Nanobody variants against a bacterial ASCH domain protein

The target was an ASCH domain-containing protein from Pseudomonadota, possibly a single domain of it. Its binding site combined strand residues with surrounding loops, presenting aromatic and aliphatic side chains alongside serines, arginines and glutamates.

Target sequence: MARIKALSIVAPGGSRIASGEKTLEVRRWRPNLGADEDLLIVENRCFLYRDGDIDPDGRAVAVVRISGVRAFTPNDIEAACASSYEDGWLAWEISHLRPIAKPFPAIAARKIYTLDVEDEFLREK

Starting nanobody (VHH) sequence: QLQLVESGGGLVQAGGSMRLSCAASRNVYFADVGWHRQAPGKQRELVAKILGTRTDYADSVKGRFTISRDNTKNTVYLQMNSLKVEDTAVYYCAAFNNVIQDGYWGQGTQVTVSS

Predicted complex (target, then binder):
């Protein structure tokens, strides 16, 4: 069992991270996450609007790290696979991508949260 | 920053109809826009949502409520027919931004359905 920090992303954002297409994650807040801490990417389908909202039907698809946080700019739209842009958004630079060999069920929640996961489920492709 | 303003709430008799409006400060065609409601003592729940041309509804309102959009006015509507006392709640407009994975919320409008 490993305790891992997690971040949920509505489909298809998680799959795009796992494939390497999406190299920036965009949020209005900075992650409380060290540069060498692993982050589990959980893809879900429900929009989580409020603290305490969960989606029990999430799917863990990749492990990454966040190597930097900087201002999101219009030049970053393609790398973020973004459909829009606003001043004040932050780009989280995704690094150390490890797609999960067999994506597995995981609860999706807001912001950065913690899950207990069997080490074998984190096996990369 | 996107701002959302609800209007159209008020008092209505059971069986009646009411239309809520959500005016957005800019175009929201590519955003998931929805109506949520919170009755006293209950958790806020999704009522209806629209993304492009796709709409979805909570089971409790299917057939009675219709969400629609006027892109020329940056406005999303909730037409509520056959209203029941159970529909009494504060109704909130929200737009979920799939880029930042978070919502923008209006301040809400009260709907009260009297028997």

All structures and effects on binding described here were computed, and none was measured. Numbering runs sequentially along each chain and follows no antibody scheme. Target residues are labelled as such, and all others belong to the binder.

The starting nanobody engaged the site mainly through CDR3, with additional contacts from CDR1 and the framework. Each mutant was made from the parent sequence, meaning the best design up to that point, and compared with it.

1. F96→Y + V99→L + D102→E. In CDR3, F96 lay against target V10, F47 and Y49, V99 touched target V26, A82 and W89, and D102 formed salt bridges with target R28 and R110. The modelled interaction got stronger, and this mutant became the parent sequence. Y96 kept the same partners, L99 also reached target F72, and E102 paired only with target R28, packing against it too. F30 settled onto target S83 and S84, while some contacts elsewhere lapsed. Leucine may have filled its hydrophobic patch more fully, but no mutation was tested alone.

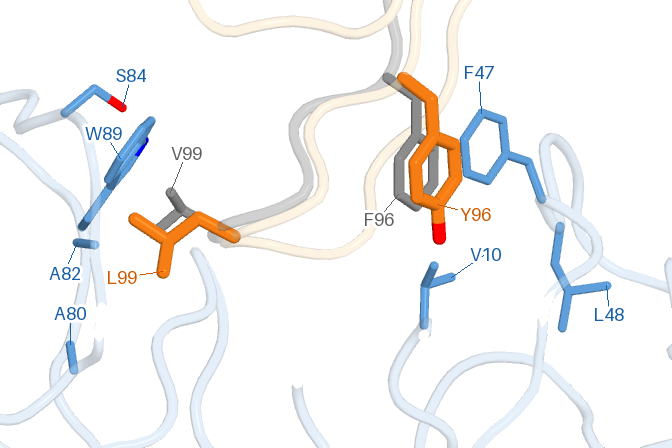
V99→L and F96→Y near target V10, F47, A82 and W89, with old side chains in gray, new ones in orange and target residues in blue. In every panel, a dashed line is a polar contact in that particular model; the text counts only contacts that most of the models share.

2. A94→R + Y96→D. Both CDR3 residues had rested on target Y49, and Y96 also on target V10 and F47. The mutant was predicted to bind far worse. R94 still met target Y49, but D96 retained only target F47, and F30 and D32 lost their packing. Placing charges against this largely nonpolar surface was probably costly.

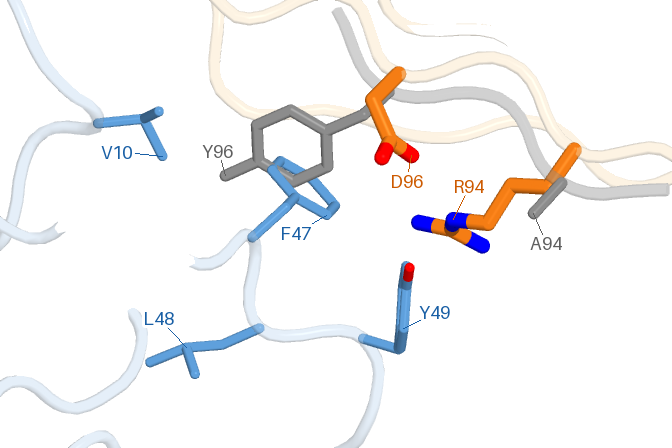
Y96→D and A94→R beside target V10, F47, L48 and Y49.

3. L99→V + Q101→K + G103→F. L99 had occupied the patch around target F72, and G103 had grazed target Y49. Q101 had packed against target I9, V10 and R27, hydrogen bonding to the backbone of target V10. The predicted effect was strongly negative. The pose shifted, V99 fell short of target F72, and F103 leaned on target Y49. K101 gained a salt bridge with target E25 but lost the hydrogen bond and sat near the like charge of target K22, plausibly a poor exchange.

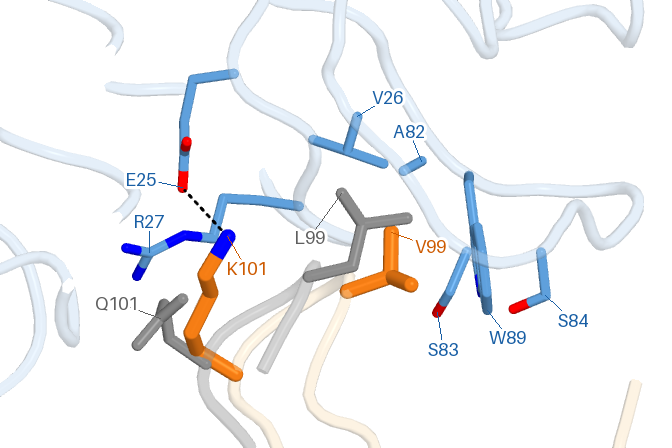
L99→V and Q101→K among target E25, V26, R27, A82 and W89.

4. Y96→T + L99→T. Y96 had spanned target V10, F47 and Y49, while L99 had contacted target V26, F72, A82 and W89. Predicted binding was about the same, and the parent sequence was retained. The threonines gave up target V10 and F72, but T99 hydrogen bonded to the backbone of target S83, N98 picked up target V10, and Y29 replaced F30 on the target serines. These gains may have offset the smaller side chains.

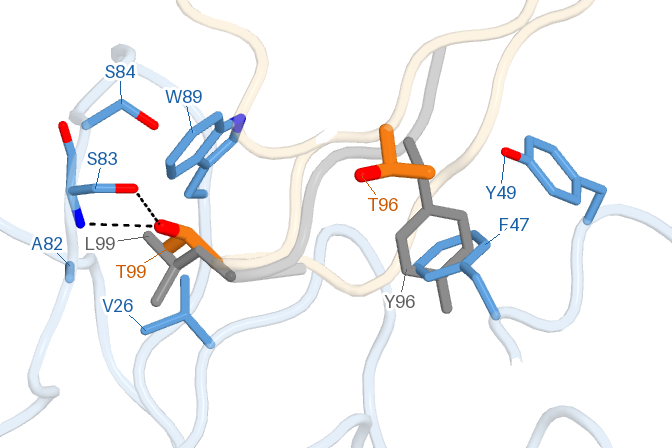
L99→T and Y96→T with target V26, F47, Y49, S83 and W89.

5. F30→S + Y96→L + Q101→W. F30 in CDR1 had covered target S83 and S84, while Y96 and Q101 had both met target V10. By the model, this mutant was far less likely to bind. It yielded no reliable pose from which to read contacts. Tryptophan may have been too bulky for the glutamine's place, although two aromatic side chains were removed at the same time.

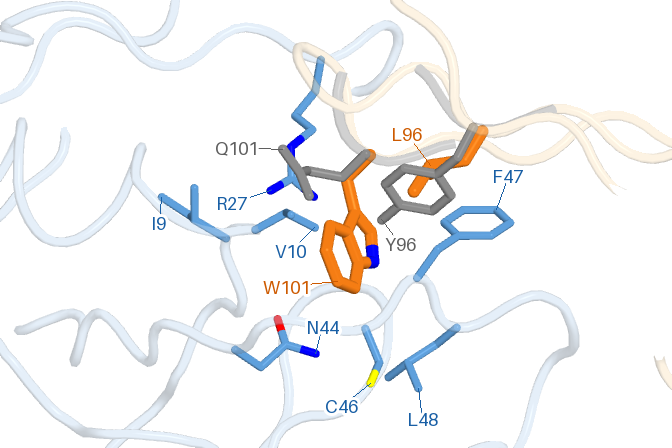
Q101→W and Y96→L near target I9, V10, R27 and F47.

6. D32→I + Q101→I. D32 in CDR1 had touched target F47, and Q101 had bonded to the target backbone at V10. The modelled interaction got much weaker, and the binder could not be placed with confidence. An isoleucine side chain cannot form hydrogen bonds, which made position 101 a reasonable suspect without excluding position 32.

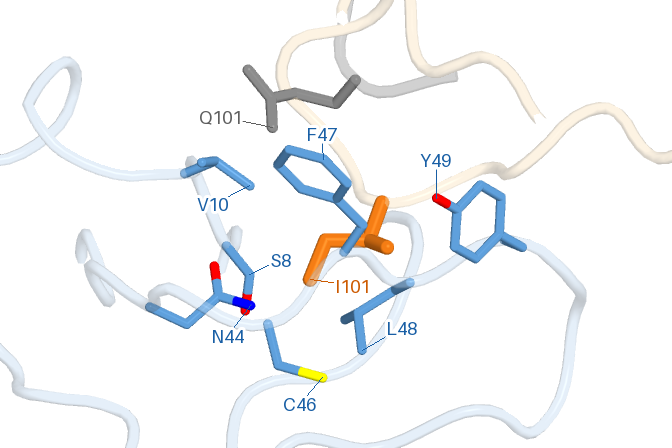
Q101→I laid onto the parent pose, near target S8, V10, F47 and Y49.

7. I100→Y + G103→W. In CDR3, I100 had nestled among target V26, R27, R28 and W89, and G103 had only brushed target Y49. Binding was predicted to be far worse. No dependable arrangement of the complex emerged, so crowding of the loop by two large rings remained a conjecture.

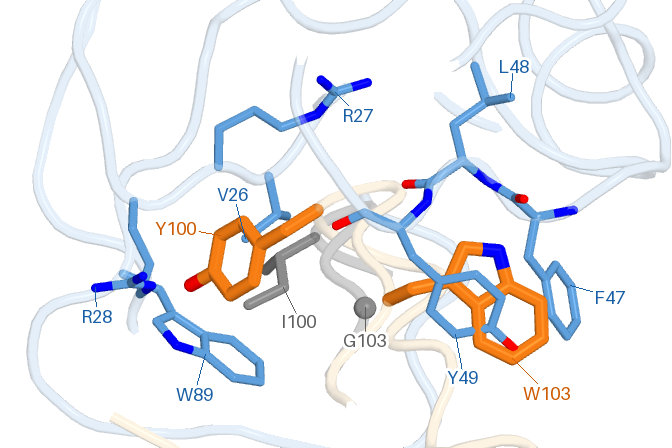
I100→Y and G103→W laid onto the parent pose, with target V26, R27, R28, Y49 and W89.

8. F30→L + N97→D + Q101→M. F30 had lain over target S83 and S84, N97 had skimmed target W89, and Q101 had contacted target I9, V10 and R27. The predicted effect was negative. M101 preserved the packing but not the backbone hydrogen bond, L30 and D97 made only marginal contact, and Y96 slipped off target V10. Methionine's glutamine-like shape may explain why the loss was milder than in the earlier mutants at 101.

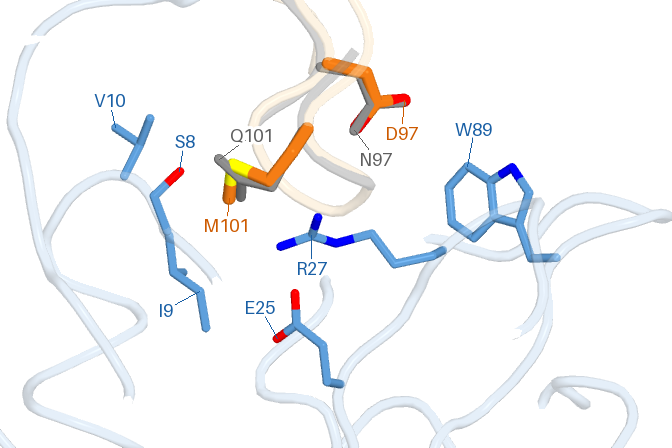
Q101→M and N97→D alongside target I9, V10, R27 and W89.

9. A94→S + Y96→L. A94 had sat against target Y49, and Y96 against target V10, F47 and Y49. The model made this mutant much less likely to bind. S94 kept its partner, but L96 held only target F47, and F30 and D32 lost their packing, although N98 reached target V10. Like aspartate and unlike threonine, leucine at 96 missed target Y49, suggesting that this contact mattered more than hydrophobicity alone.

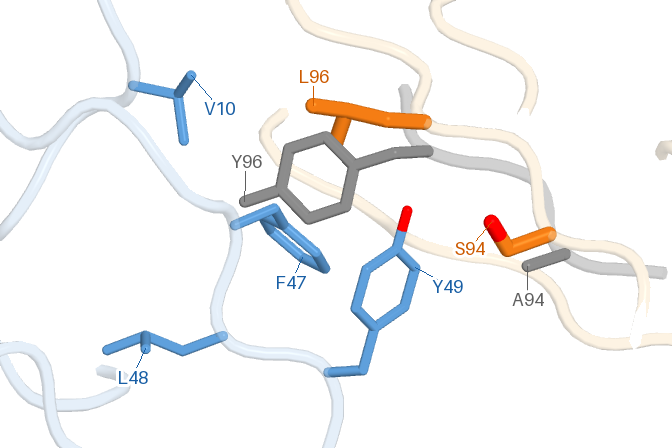
Y96→L and A94→S next to target V10, F47, L48 and Y49.

10. D32→V + N98→L. D32 had rested on target F47, while N98 in CDR3 had scarcely reached target V10 and F47. The mutant was predicted to bind better and became the parent sequence. V32 stayed on target F47, and L98 now packed against both target V10 and F47. Nonpolar side chains probably suited this patch because they avoid the cost of stripping water from a carboxylate or amide, though the two contributions were not separated.

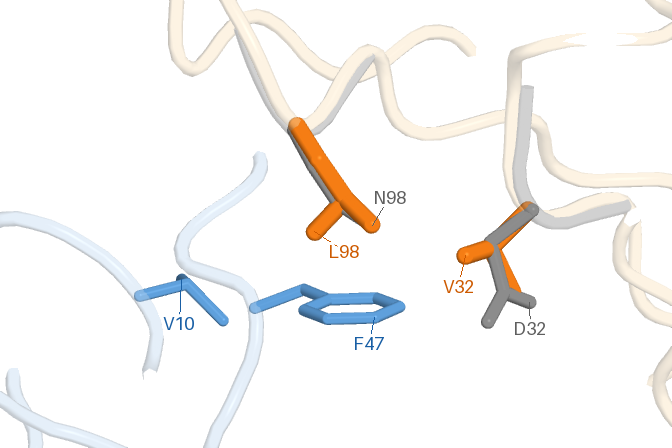
N98→L and D32→V with target V10 and F47.

11. Y96→W + I100→F + G103→A. Y96 had occupied the patch around target F47, I100 had touched target V26, R27, R28 and W89, and G103 had lain at the edge of target Y49. A large negative effect was predicted, with no trustworthy pose. All three mutations added volume, perhaps more than the loop could accommodate against the target.

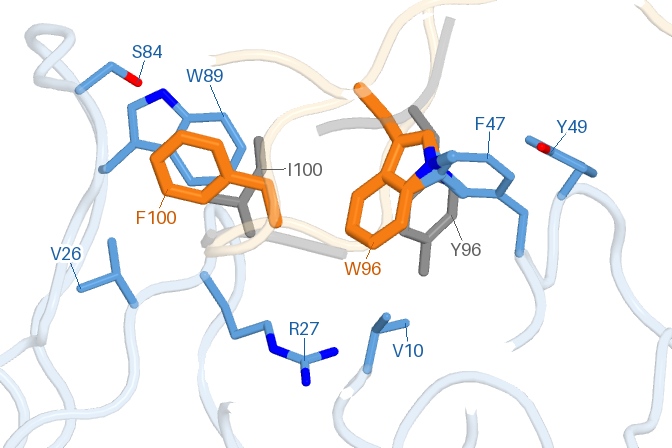
I100→F and Y96→W among target V10, V26, F47, Y49 and W89.

12. F30→S + V32→M + L98→F. F30 had contacted target S83 and S84, V32 target F47, and L98 target V10 and F47. The modelled interaction got weaker. M32 and F98 kept the same partners, whereas S30 made only glancing contact with target S84. Loss of the F30 ring was the simplest explanation, but the larger residues may also have fitted less well.

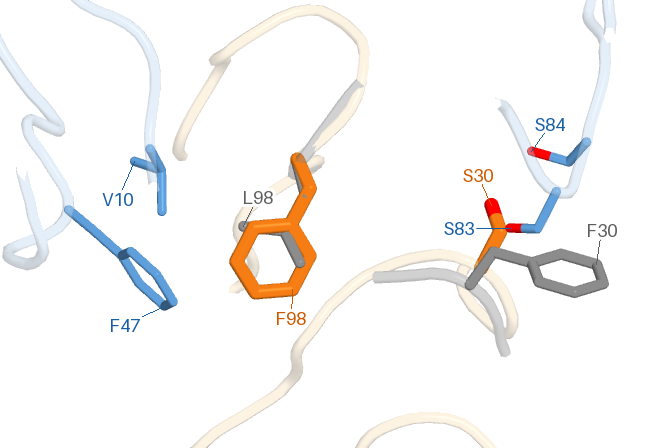
L98→F and F30→S near target V10, F47, S83 and S84.

13. R26→F + N97→I + G103→Y. R26 in CDR1 had formed a salt bridge with target E86, while N97 and G103 had lightly touched target W89 and Y49, respectively. This mutant was far less likely to bind, by the model. I97 packed against target W89, and Y103 lay on target Y49, R50 and R110, with hydrogen bonds to target Y49 and D51. However, the salt bridge was gone, A94 and framework W105 left target Y49, and L98 left target V10. Those losses may have outweighed the new contacts.

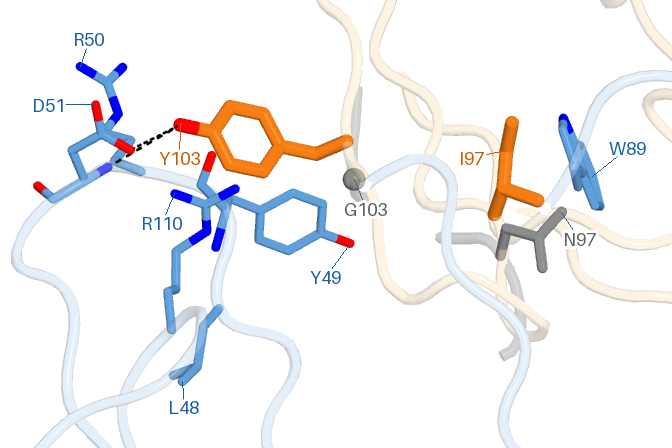
G103→Y and N97→I beside target Y49, R50, D51, W89 and R110.

14. Y96→P + N97→D + I100→Q. Y96 had met target V10, F47 and Y49, N97 had bordered target W89, and I100 had packed between target W89 and residues 26 to 28. The mutant was predicted to bind much worse, and its placement was uncertain. Proline may have distorted CDR3, and glutamine put a polar group where a hydrocarbon had been.

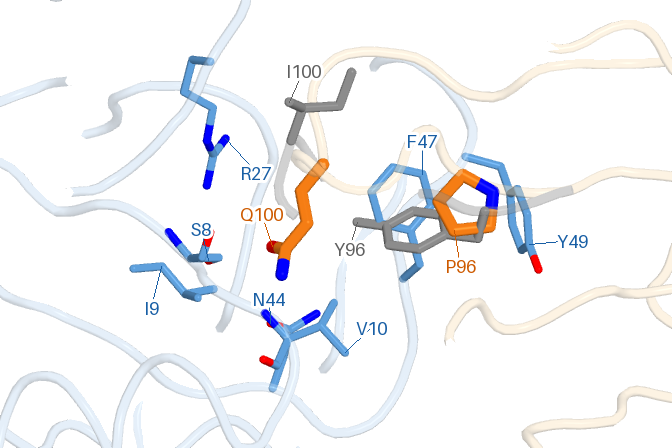
I100→Q and Y96→P near target V10, R27, F47 and Y49.

15. F30→E + A94→W + L99→H. F30 had lain on the target serines S83 and S84, A94 on target Y49, and L99 on target V26, F72, A82 and W89. The predicted effect on binding was negative. E30 and H99 both hydrogen bonded to target S83, and W94 and framework H36 contacted target Y49. Of leucine's partners, H99 retained only target A82, while Y96 and L98 lost target V10. The added polar contacts apparently did not repay the lost hydrophobic packing.

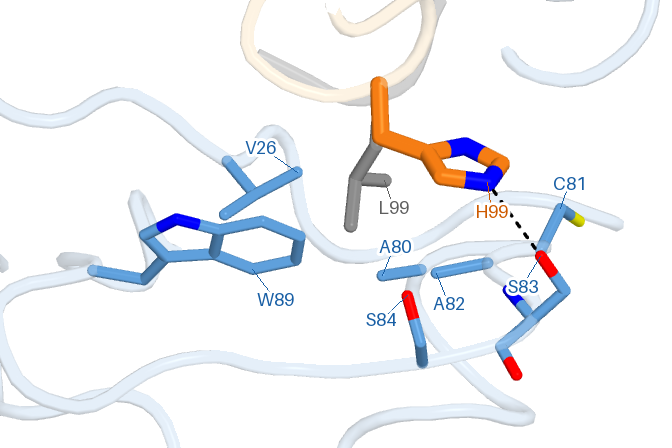
L99→H with target V26, A82, S83, S84 and W89.

16. I100→Y + G103→M + Y104→L. I100 had contacted target V26, R27, R28 and W89, whereas G103 and Y104 had only skirted target Y49. The modelled interaction became far weaker, and no credible pose was available to explain why. Tyrosine at 100 and a bulky residue at 103 recalled mutant 7, again suggesting limited room.

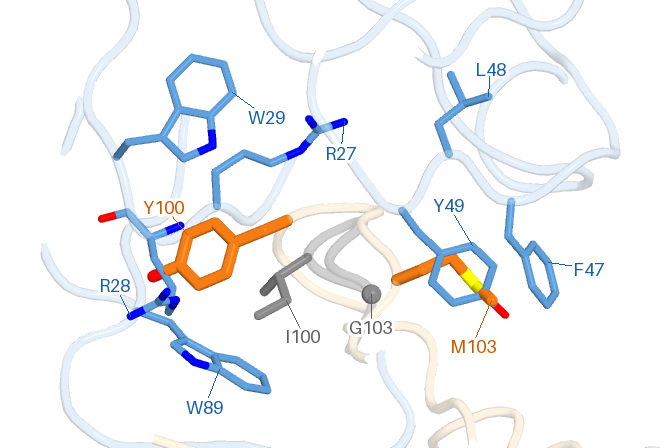
I100→Y and G103→M laid onto the parent pose, near target R27, R28, Y49 and W89.

The best design overall was mutant 10, which carried D32→V + F96→Y + N98→L + V99→L + D102→E. It was predicted to bind far better than the starting nanobody, and its interface was modelled with confidence.

Final sequence: QLQLVESGGGLVQAGGSMRLSCAASRNVYFAVVGWHRQAPGKQRELVAKILGTRTDYADSVKGRFTISRDNTKNTVYLQMNSLKVEDTAVYYCAAYNLLIQEGYWGQGTQVTVSS

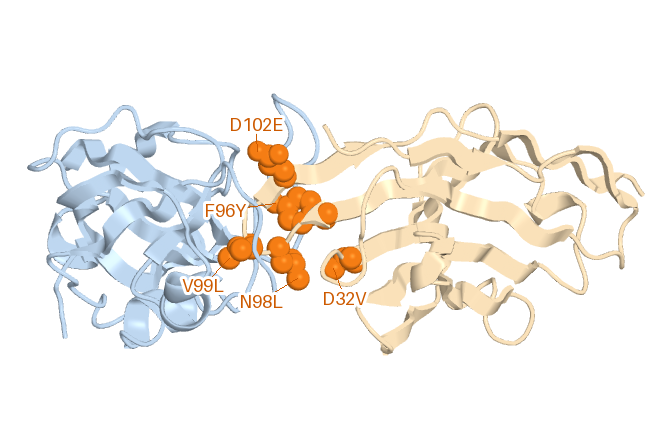
The whole final complex, with the target in pale blue, the binder in pale orange and side chains that differ from the start as orange spheres.

The predictions favored a binder that covered two hydrophobic patches, chiefly with CDR3. On target V10, F47 and Y49, they favored nonpolar V32 and L98, a small A94, and a residue at 96 that reached both target rings, as tyrosine did. Around target V26 and W89, they favored aliphatic L99 and I100, with leucine extending to target F72. Threonines at 96 and 99 were tolerated together. Beside these patches, the preferred design used the Q101 amide to bond to the target backbone at V10 and the F30 ring to cover target S83 and S84. It also paired R26 with target E86 and E102 with target R28.

The predictions disfavored charges at 94 and 96, loss of the contact between position 96 and target Y49, and replacement of F30 or Q101. Every mutant that altered I100 or G103 was predicted to bind far worse, although each carried other mutations too. Overall, the model favored keeping I100 and G103 as they were and avoiding substitutions that gained contacts at the edge of the site while loosening its hydrophobic center.